# Mutating a minibinder against an HxsD-like protein

The target is an HxsD-like protein from Negativicutes, and the sequence used here may be a single domain of it.

Target sequence: MNDSRDVKKSIMREYPQLLYPRSVIEQAVSDYAHICRIDLQTGPQVTICRFYDSRAPLQLTVQEFSNYLIELINKRGTSCLS

Starting minibinder, 86 residues: SEEELEKFYKELKKLIFSAIHNAEGGVRSKEDFIKALRKAGKKLAKKFSGISDEEFEKIFEKVLEEVEEELEAVFRDGKPRYLFKN

This is the structural model for those sequences.
Amino acid sequence: MNDSRDVKKSIMREYPQLLYPRSVIEQAVSDYAHICRIDLQTGPQVTICRFYDSRAPLQLTVQEFSNYLIELINKRGTSCLS
Amino acid sequence: SEEELEKFYKELKKLIFSAIHNAEGGVRSKEDFIKALRKAGKKLAKKFSGISDEEFEKIFEKVLEEVEEELEAVFRDGKPRYLFKN
Repeated sequence: MNDSRDVKKSIMREYPQLLYPRSVIEQAVSDYAHICRIDLQTGPQVTICRFYDSRAPLQLTVQEFSNYLIELINKRGTSCLS
Repeated sequence: SEEELEKFYKELKKLIFSAIHNAEGGVRSKEDFIKALRKAGKKLAKKFSGISDEEFEKIFEKVLEEVEEELEAVFRDGKPRYLFKN
């Protein structure tokens, strides 16, 4: 049924929607699809991202993803899916 | 009113601390991070009546000064990505 602690590692981050619009997060998830898997859980004030199965060290991937979100926020191009 | 300003200050501080936590491990540009925080802060301020641009900027800068050490730690070990898209 369950193997002992055979749990894939994951990291969860909470992104306040006032700073990180849902559309920005969705764009970044799409852009990172070739690097890792990211599951979204959206609430009224935050979006929770769970990162796993990363091609690179997971902690580094999460750090770069958060930084990428800031870049997208500032470019305003996050509303365009070009 | 001072009551609205105090509430805004507390909420802005919570927002900025949350953003600093999410930036753990590095941010490439302090200028870009602060710019994004300012955009979010202005959206937050719209939830409070009577906050002028001058009042917003004073409070925003006050909060940035109060979190200066945490903010600077975010930029310390940041390296450019090589995990990025093609």

The site on the target combines a strand from Arg13 to Pro16, a loop carrying Leu18, Leu19 and Tyr20, and a helical surface from Gln59 to Gly77. The binder faces it with two helices, the loop between them and a strand near its C-terminus. All structures and outcomes here are computed rather than measured, so real binding may differ.

Each candidate is made from the best design so far, called the parent, and is compared with it.

## The binder's helices and their neighbours

After a mutation that puts isoleucine in place of Ala36, the binder is predicted to lose affinity relative to the parent. In the binder's second helix, alanine only grazes target Leu19, Ile70, Ile73 and Asn74, whereas isoleucine rests against them. A larger nonpolar group looks suited to this mostly greasy patch, so these contacts do not explain the loss, although binder Leu83 does let go of target Leu60. The starting design remains the parent.

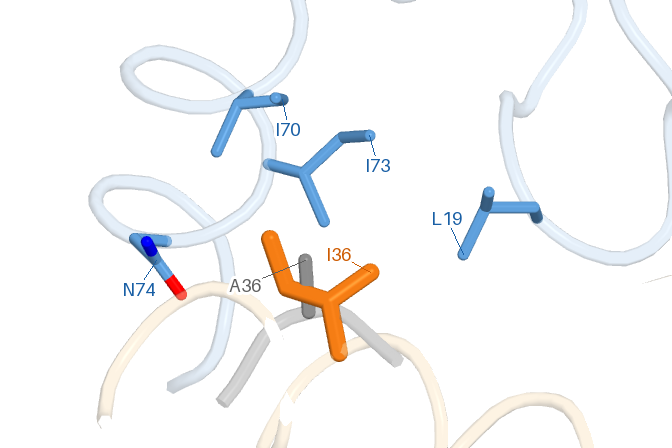
Isoleucine (new, orange) in place of binder Ala36 (old, gray), with target Leu19, Ile70, Ile73 and Asn74 in blue. Here and below, any dashes link polar atoms that lie close in one sampled model; a bond that most other predictions lack is treated as absent in the text.

With glutamine in place of Ala23 and phenylalanine in place of Pro80, predicted binding improves. Ala23, in the binder's first helix, has no lasting partner. Glutamine, whose amide can both donate and accept hydrogen bonds, bonds to target Tyr20 and the backbone of Ser66 and Asn67, and lies against Ser66 and Ile70. On the binder's strand, proline only brushes target Glu64, while phenylalanine covers Gln63, Glu64 and Asn67. Binder Leu83 again leaves target Leu60. Either mutation could supply the gain, and both pass into the new parent.

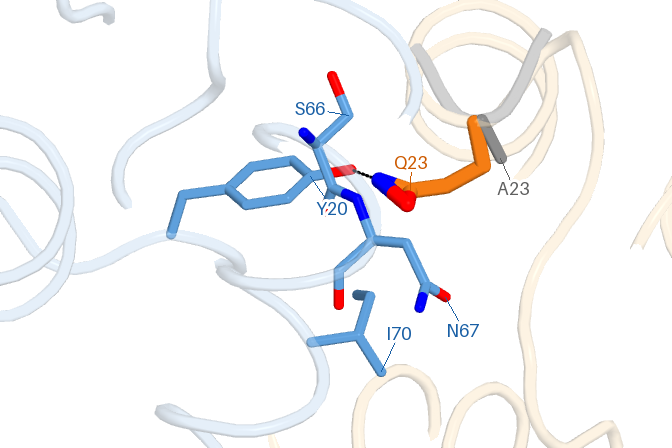
Glutamine in place of binder Ala23, with target Tyr20, Ser66, Asn67 and Ile70.

The prediction for lysine in place of Arg28 and glutamate in place of Ala36 is a large setback. In the parent, the backbone of binder loop residue Arg28 hydrogen-bonds to target Asn67, and binder Ala36 sits against target Ile70. The candidate cannot be placed reliably on the target, so its contacts are unknown. Burying a carboxylate in a nonpolar patch is a plausible cost, but the lysine may also contribute. Neither mutation is kept.

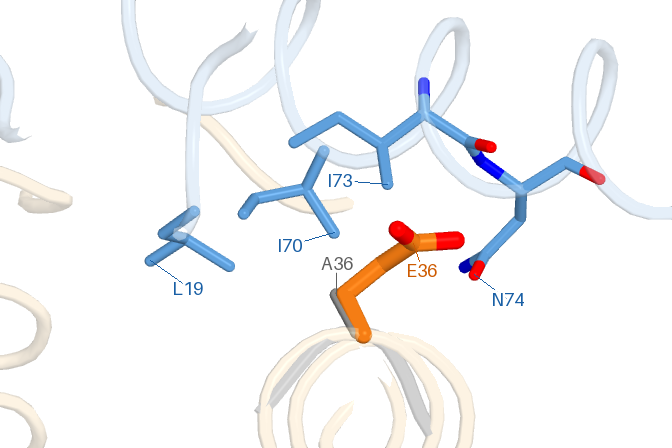
Glutamate in place of binder Ala36, overlaid on the parent's pose, with target Leu19, Ile70, Ile73 and Asn74.

After phenylalanine is put in place of Leu15, the binder is expected to show a large loss in affinity. The leucine, in the first helix, nestles against target Pro16 and Leu18, and no dependable binding arrangement emerges for the candidate. Both side chains are hydrophobic, which suggests a problem of shape, with too little room for a broad, rigid ring. The parent keeps its leucine.

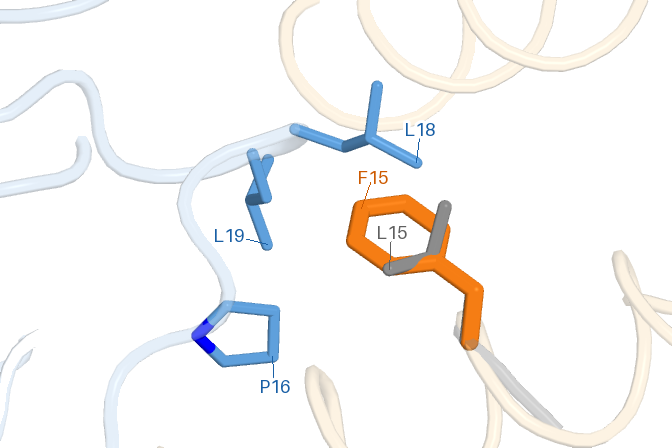
Phenylalanine in place of binder Leu15, overlaid on the parent's pose, with target Pro16, Leu18 and Leu19.

## The binder's loop and C-terminal strand

With histidine in place of Val27 and phenylalanine in place of Tyr82, modelled binding weakens. In the loop, valine's glancing contact with target Asn67 gives way to histidine leaning on Ile70. On the strand, tyrosine hydrogen-bonds to target Asn67 and lies against Asn67 and Tyr68, but phenylalanine, lacking the hydroxyl, only skims Glu64. Binder Phe80 also slips off target Asn67. A loosened strand may be responsible, though the histidine cannot be ruled out, and both mutations are dropped.

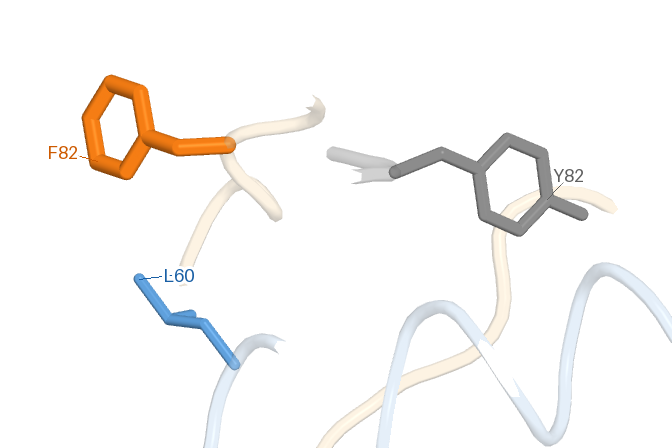
Phenylalanine in place of binder Tyr82, with the parent overlaid on the new pose and target Leu60 drawn.

Glutamine in place of Phe80 amounts to a neutral change in predicted affinity. The ring's contacts with target Gln63, Glu64 and Asn67 disappear, glutamine finds no regular partner, and the backbone of binder Arg81 loses its hydrogen bond to target Glu64. The ring therefore seems dispensable. A tie does not displace the parent, so phenylalanine stays.

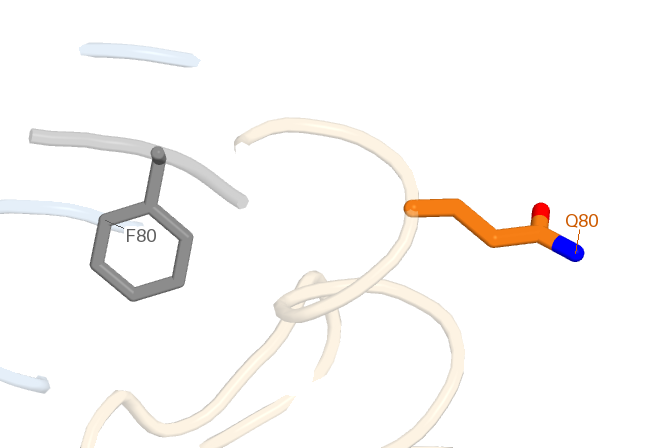
Glutamine in place of binder Phe80, with the parent overlaid on the new pose and no target residue near enough to draw.

## The end of the binder's first helix

After serine is put in place of Gln23 and glutamine in place of Glu24, the binder is predicted to match the parent in affinity. The short serine retains none of binder Gln23's hydrogen bonds or packing. Next door, the neutral glutamine gives up a salt bridge to target Arg13 and just reaches Gln59. Binder Ser18 newly settles against target Pro16, but the contacts do not readily explain why so much can be lost at no apparent cost. The parent is unchanged.

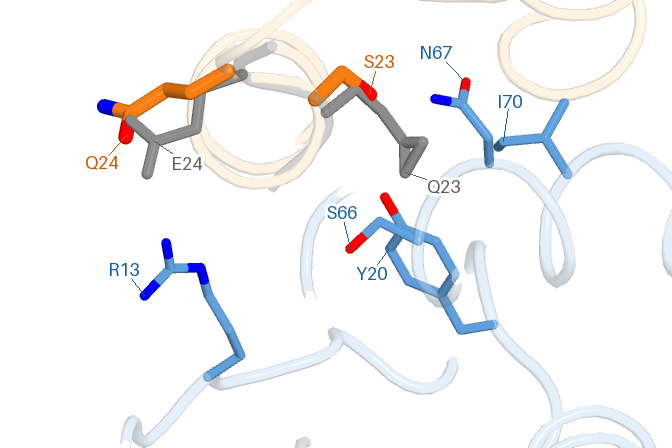
Serine and glutamine in place of binder Gln23 and Glu24, with target Arg13, Tyr20, Ser66, Asn67 and Ile70.

With lysine in place of Gln23, computed binding weakens. Lysine makes only faint contact with target Tyr20, Ser66, Asn67 and Ile70, without glutamine's hydrogen bonds, and binder Phe80 leaves target Asn67. Since the serine candidate tolerates losing those bonds, the likelier penalty is a charge held near the interface with no countercharge. Lysine is discarded.

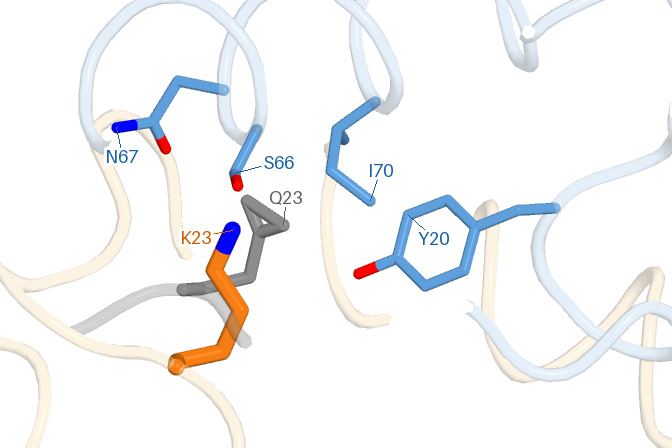
Lysine in place of binder Gln23, with target Tyr20, Ser66, Asn67 and Ile70.

For aspartate in place of Gln23, the predicted result is a setback. Aspartate preserves the hydrogen bond to target Tyr20 but none of glutamine's contacts with the target helix. Binder Leu37 gains contact with target Leu19, while binder Phe80 loses target Asn67. Together with lysine, this suggests that the position suits neither charge, and glutamine remains.

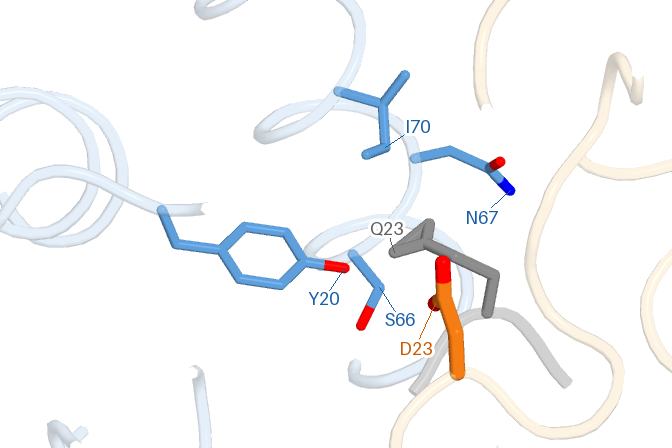
Aspartate in place of binder Gln23, with target Tyr20, Ser66, Asn67 and Ile70.

After lysine is put in place of Asn22 and methionine in place of Ala40, the binder is expected to lose affinity. Asparagine hydrogen-bonds to the backbone of target Glu14, lies against Tyr15 and Tyr20, and bonds through its own backbone to target Ser66. Lysine merely brushes target Arg13. In the second helix, methionine extends alanine's contact with target Leu19 to Leu18, while elsewhere binder Phe80 loses target Asn67. The contacts lost at binder position 22 are a plausible cause, but neither mutation is tested alone, and neither is kept.

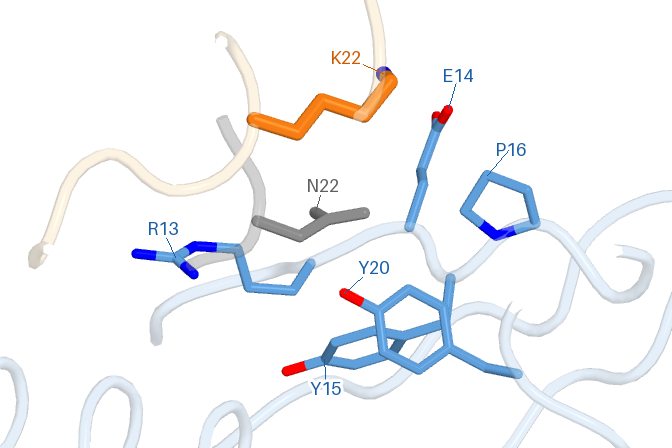
Lysine in place of binder Asn22, with target Arg13, Glu14, Tyr15, Pro16 and Tyr20.

## Along the target's helical surface

With isoleucine in place of Phe84, predicted binding holds steady. Either side chain on the binder's strand rests against target Asp31, Tyr32 and Ile35, and isoleucine also reaches Tyr68. The backbone of binder Leu83 gains a hydrogen bond to target Glu64. A branched aliphatic group appears to serve as well as a ring here, and the parent stands.

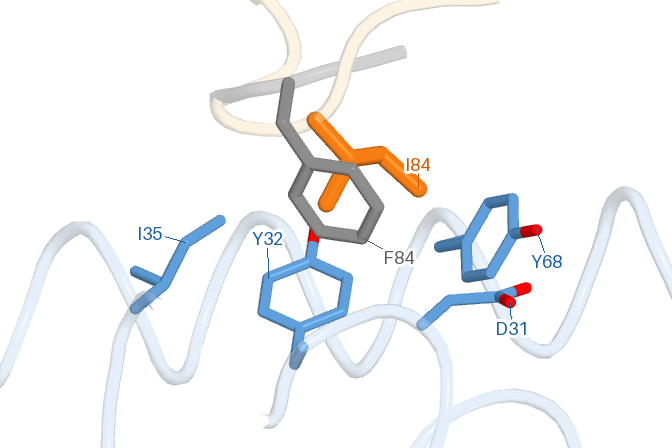
Isoleucine in place of binder Phe84, with target Asp31, Tyr32, Ile35 and Tyr68.

Glycine in place of Ala36 together with phenylalanine in place of Ala40 is computed to be a large setback. These binder alanines sit a helical turn apart, against target Ile70 and Leu19 respectively. The candidate yields no trustworthy complex from which to read new contacts. Glycine may destabilize the helix, phenylalanine may be too bulky, or both may apply. The alanines stay.

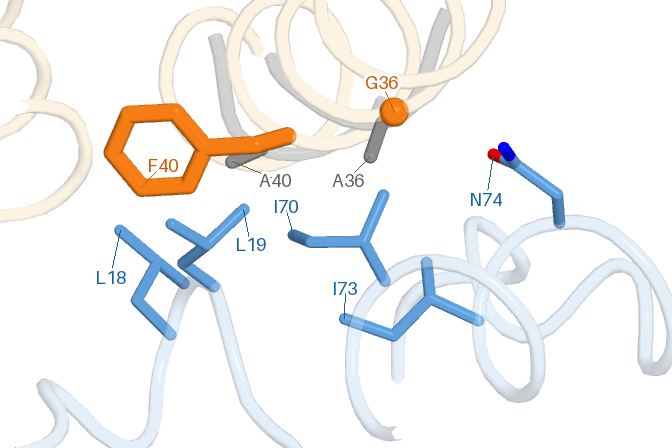
Glycine and phenylalanine in place of binder Ala36 and Ala40, with target Leu18, Leu19, Ile70, Ile73 and Asn74.

After asparagine is put in place of Gln23 and lysine in place of Val27, predicted affinity falls far below the parent's. Asparagine, a carbon shorter than glutamine, still bonds to target Tyr20 but no longer holds the target helix. Lysine, like valine, makes only light contact, here with target Gln63 and Asn67. Although binder Phe84 gains target Tyr68, binder Glu24 loses its salt bridge to target Arg13, and the backbones of binder Arg28 and Arg81 lose their bonds to target Asn67 and Glu64. The pair seems to unsettle the wider interface and is not carried forward.

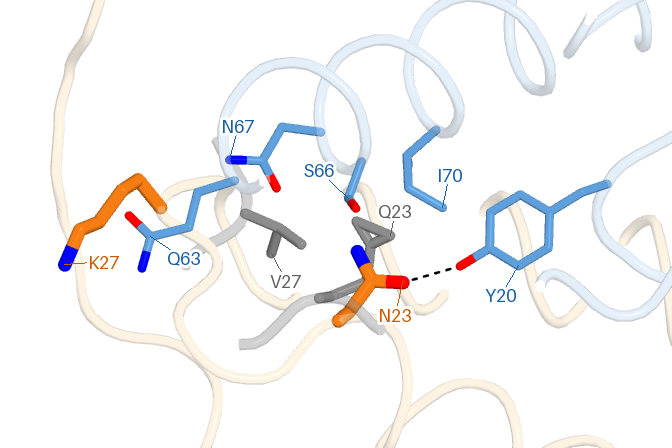
Asparagine and lysine in place of binder Gln23 and Val27, with target Tyr20, Gln63, Ser66, Asn67 and Ile70.

With isoleucine in place of Ala36 and arginine in place of Tyr82, modelled binding stays about level. Isoleucine adds target Leu19 and Ile73 to alanine's contact with Ile70, and binder Leu37 and Leu83 meet target Leu19 and Leu60. Arginine forfeits tyrosine's hold on target Asn67 and Tyr68, and binder Arg81 loses its backbone bond to target Glu64. Gains and losses might cancel, but isoleucine alone is unfavorable in the starting design, so its extra packing cannot be assumed to help. The parent is retained.

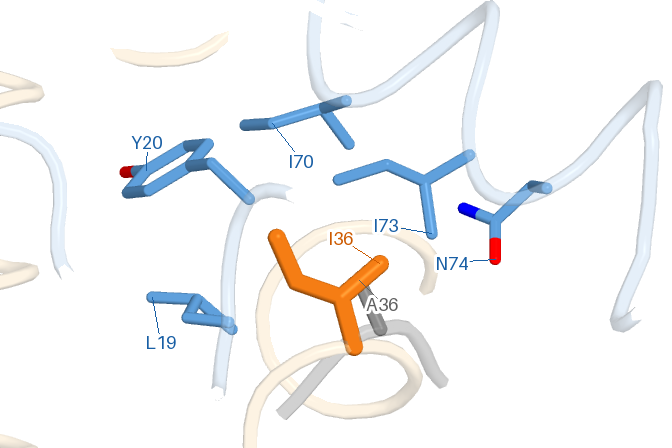
Isoleucine in place of binder Ala36, with target Leu19, Tyr20, Ile70, Ile73 and Asn74.

## The target's strand and the surroundings of the site

The prediction for isoleucine in place of Leu15 and leucine in place of Asn22 is an improvement. Binder Ile15 keeps contact with target Leu18 but gives up Pro16. Binder Leu22 cannot make asparagine's side-chain hydrogen bond to target Glu14. Instead it spreads across target Arg13, Glu14, Tyr15 and Tyr20 while retaining the backbone bond to Ser66. Binder Leu83 also gains a backbone bond to target Glu64. A nonpolar side chain may suit the tyrosine rings better than an amide does, but the gain belongs to the pair, and both enter the new parent.

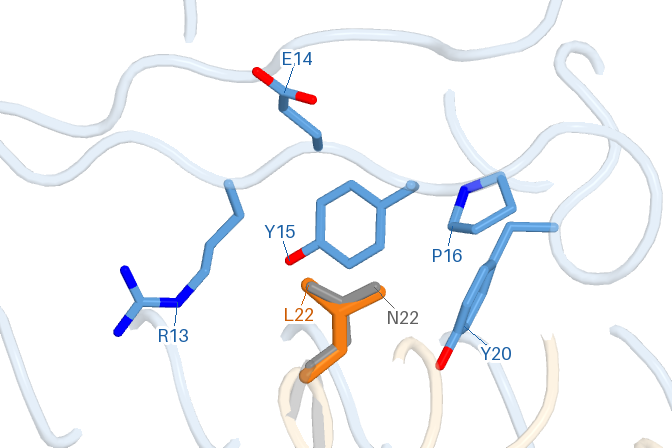
Leucine in place of binder Asn22, with target Arg13, Glu14, Tyr15, Pro16 and Tyr20.

After lysine is put in place of Phe48, the binder is expected to gain affinity over the parent. Neither side chain at this second-helix position makes lasting contact with the target. Elsewhere, binder Arg28 and Lys79 form salt bridges to target Glu64, while binder Phe80 leaves target Asn67 and binder Tyr82 leaves target Tyr68 and Glu71. The effect is presumably indirect, perhaps through added positive charge or a small shift in how the binder sits. Lysine is kept.

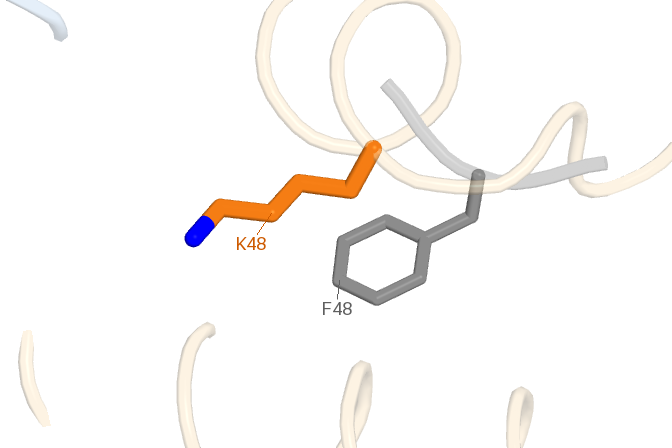
Lysine in place of binder Phe48, with no target residue near enough to draw.

## The interface as a whole

The best design carries Ile15, Leu22, Gln23, Lys48 and Phe80, and it is predicted to bind far better than the starting design, with a confidently modelled interface.

Final sequence: SEEELEKFYKELKKIIFSAIHLQEGGVRSKEDFIKALRKAGKKLAKKKSGISDEEFEKIFEKVLEEVEEELEAVFRDGKFRYLFKN

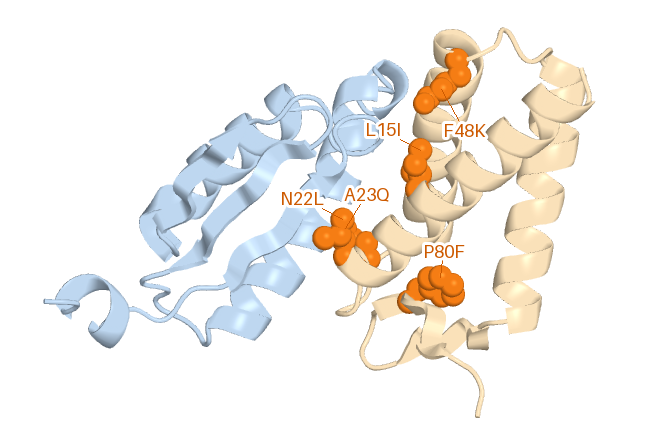
The final complex, with the target in pale blue, the binder in pale orange and the side chains that differ from the start as orange spheres.

The predictions favor a closely fitted nonpolar centre. Binder Ile15, Lys43 and Leu44 gather around target Leu18, binder Ala40 meets target Leu19, and binder Phe33 and Ala36 meet target Ile70. Binder position 15 suits an aliphatic side chain, and isoleucine there does best paired with leucine at 22, which covers target Tyr15 and Tyr20. No candidate improves on alanine at binder positions 36 and 40.

Polar contacts surround this centre. Binder position 23 favors an uncharged residue: glutamine links target Tyr20 to the target helix, although serine is tolerated alongside glutamine at 24. Binder Glu24 pairs with target Arg13, binder Arg28 with target Glu64 and Glu71, and binder Lys79 with target Glu64. Binder Asp32, Lys35 and Lys39 hold the region of target Ile73 and Asn74. Aromatic rings appear optional at binder positions 80 and 84, and lysine is favored over phenylalanine at 48.

On the binder, the predictions argue against phenylalanine at 15 and either charge at 23. With less certainty, because each comes with another mutation, they also discourage lysine at 22 or 28, asparagine at 23, histidine or lysine at 27, glutamate or glycine at 36, bulky residues at 40 and phenylalanine at 82.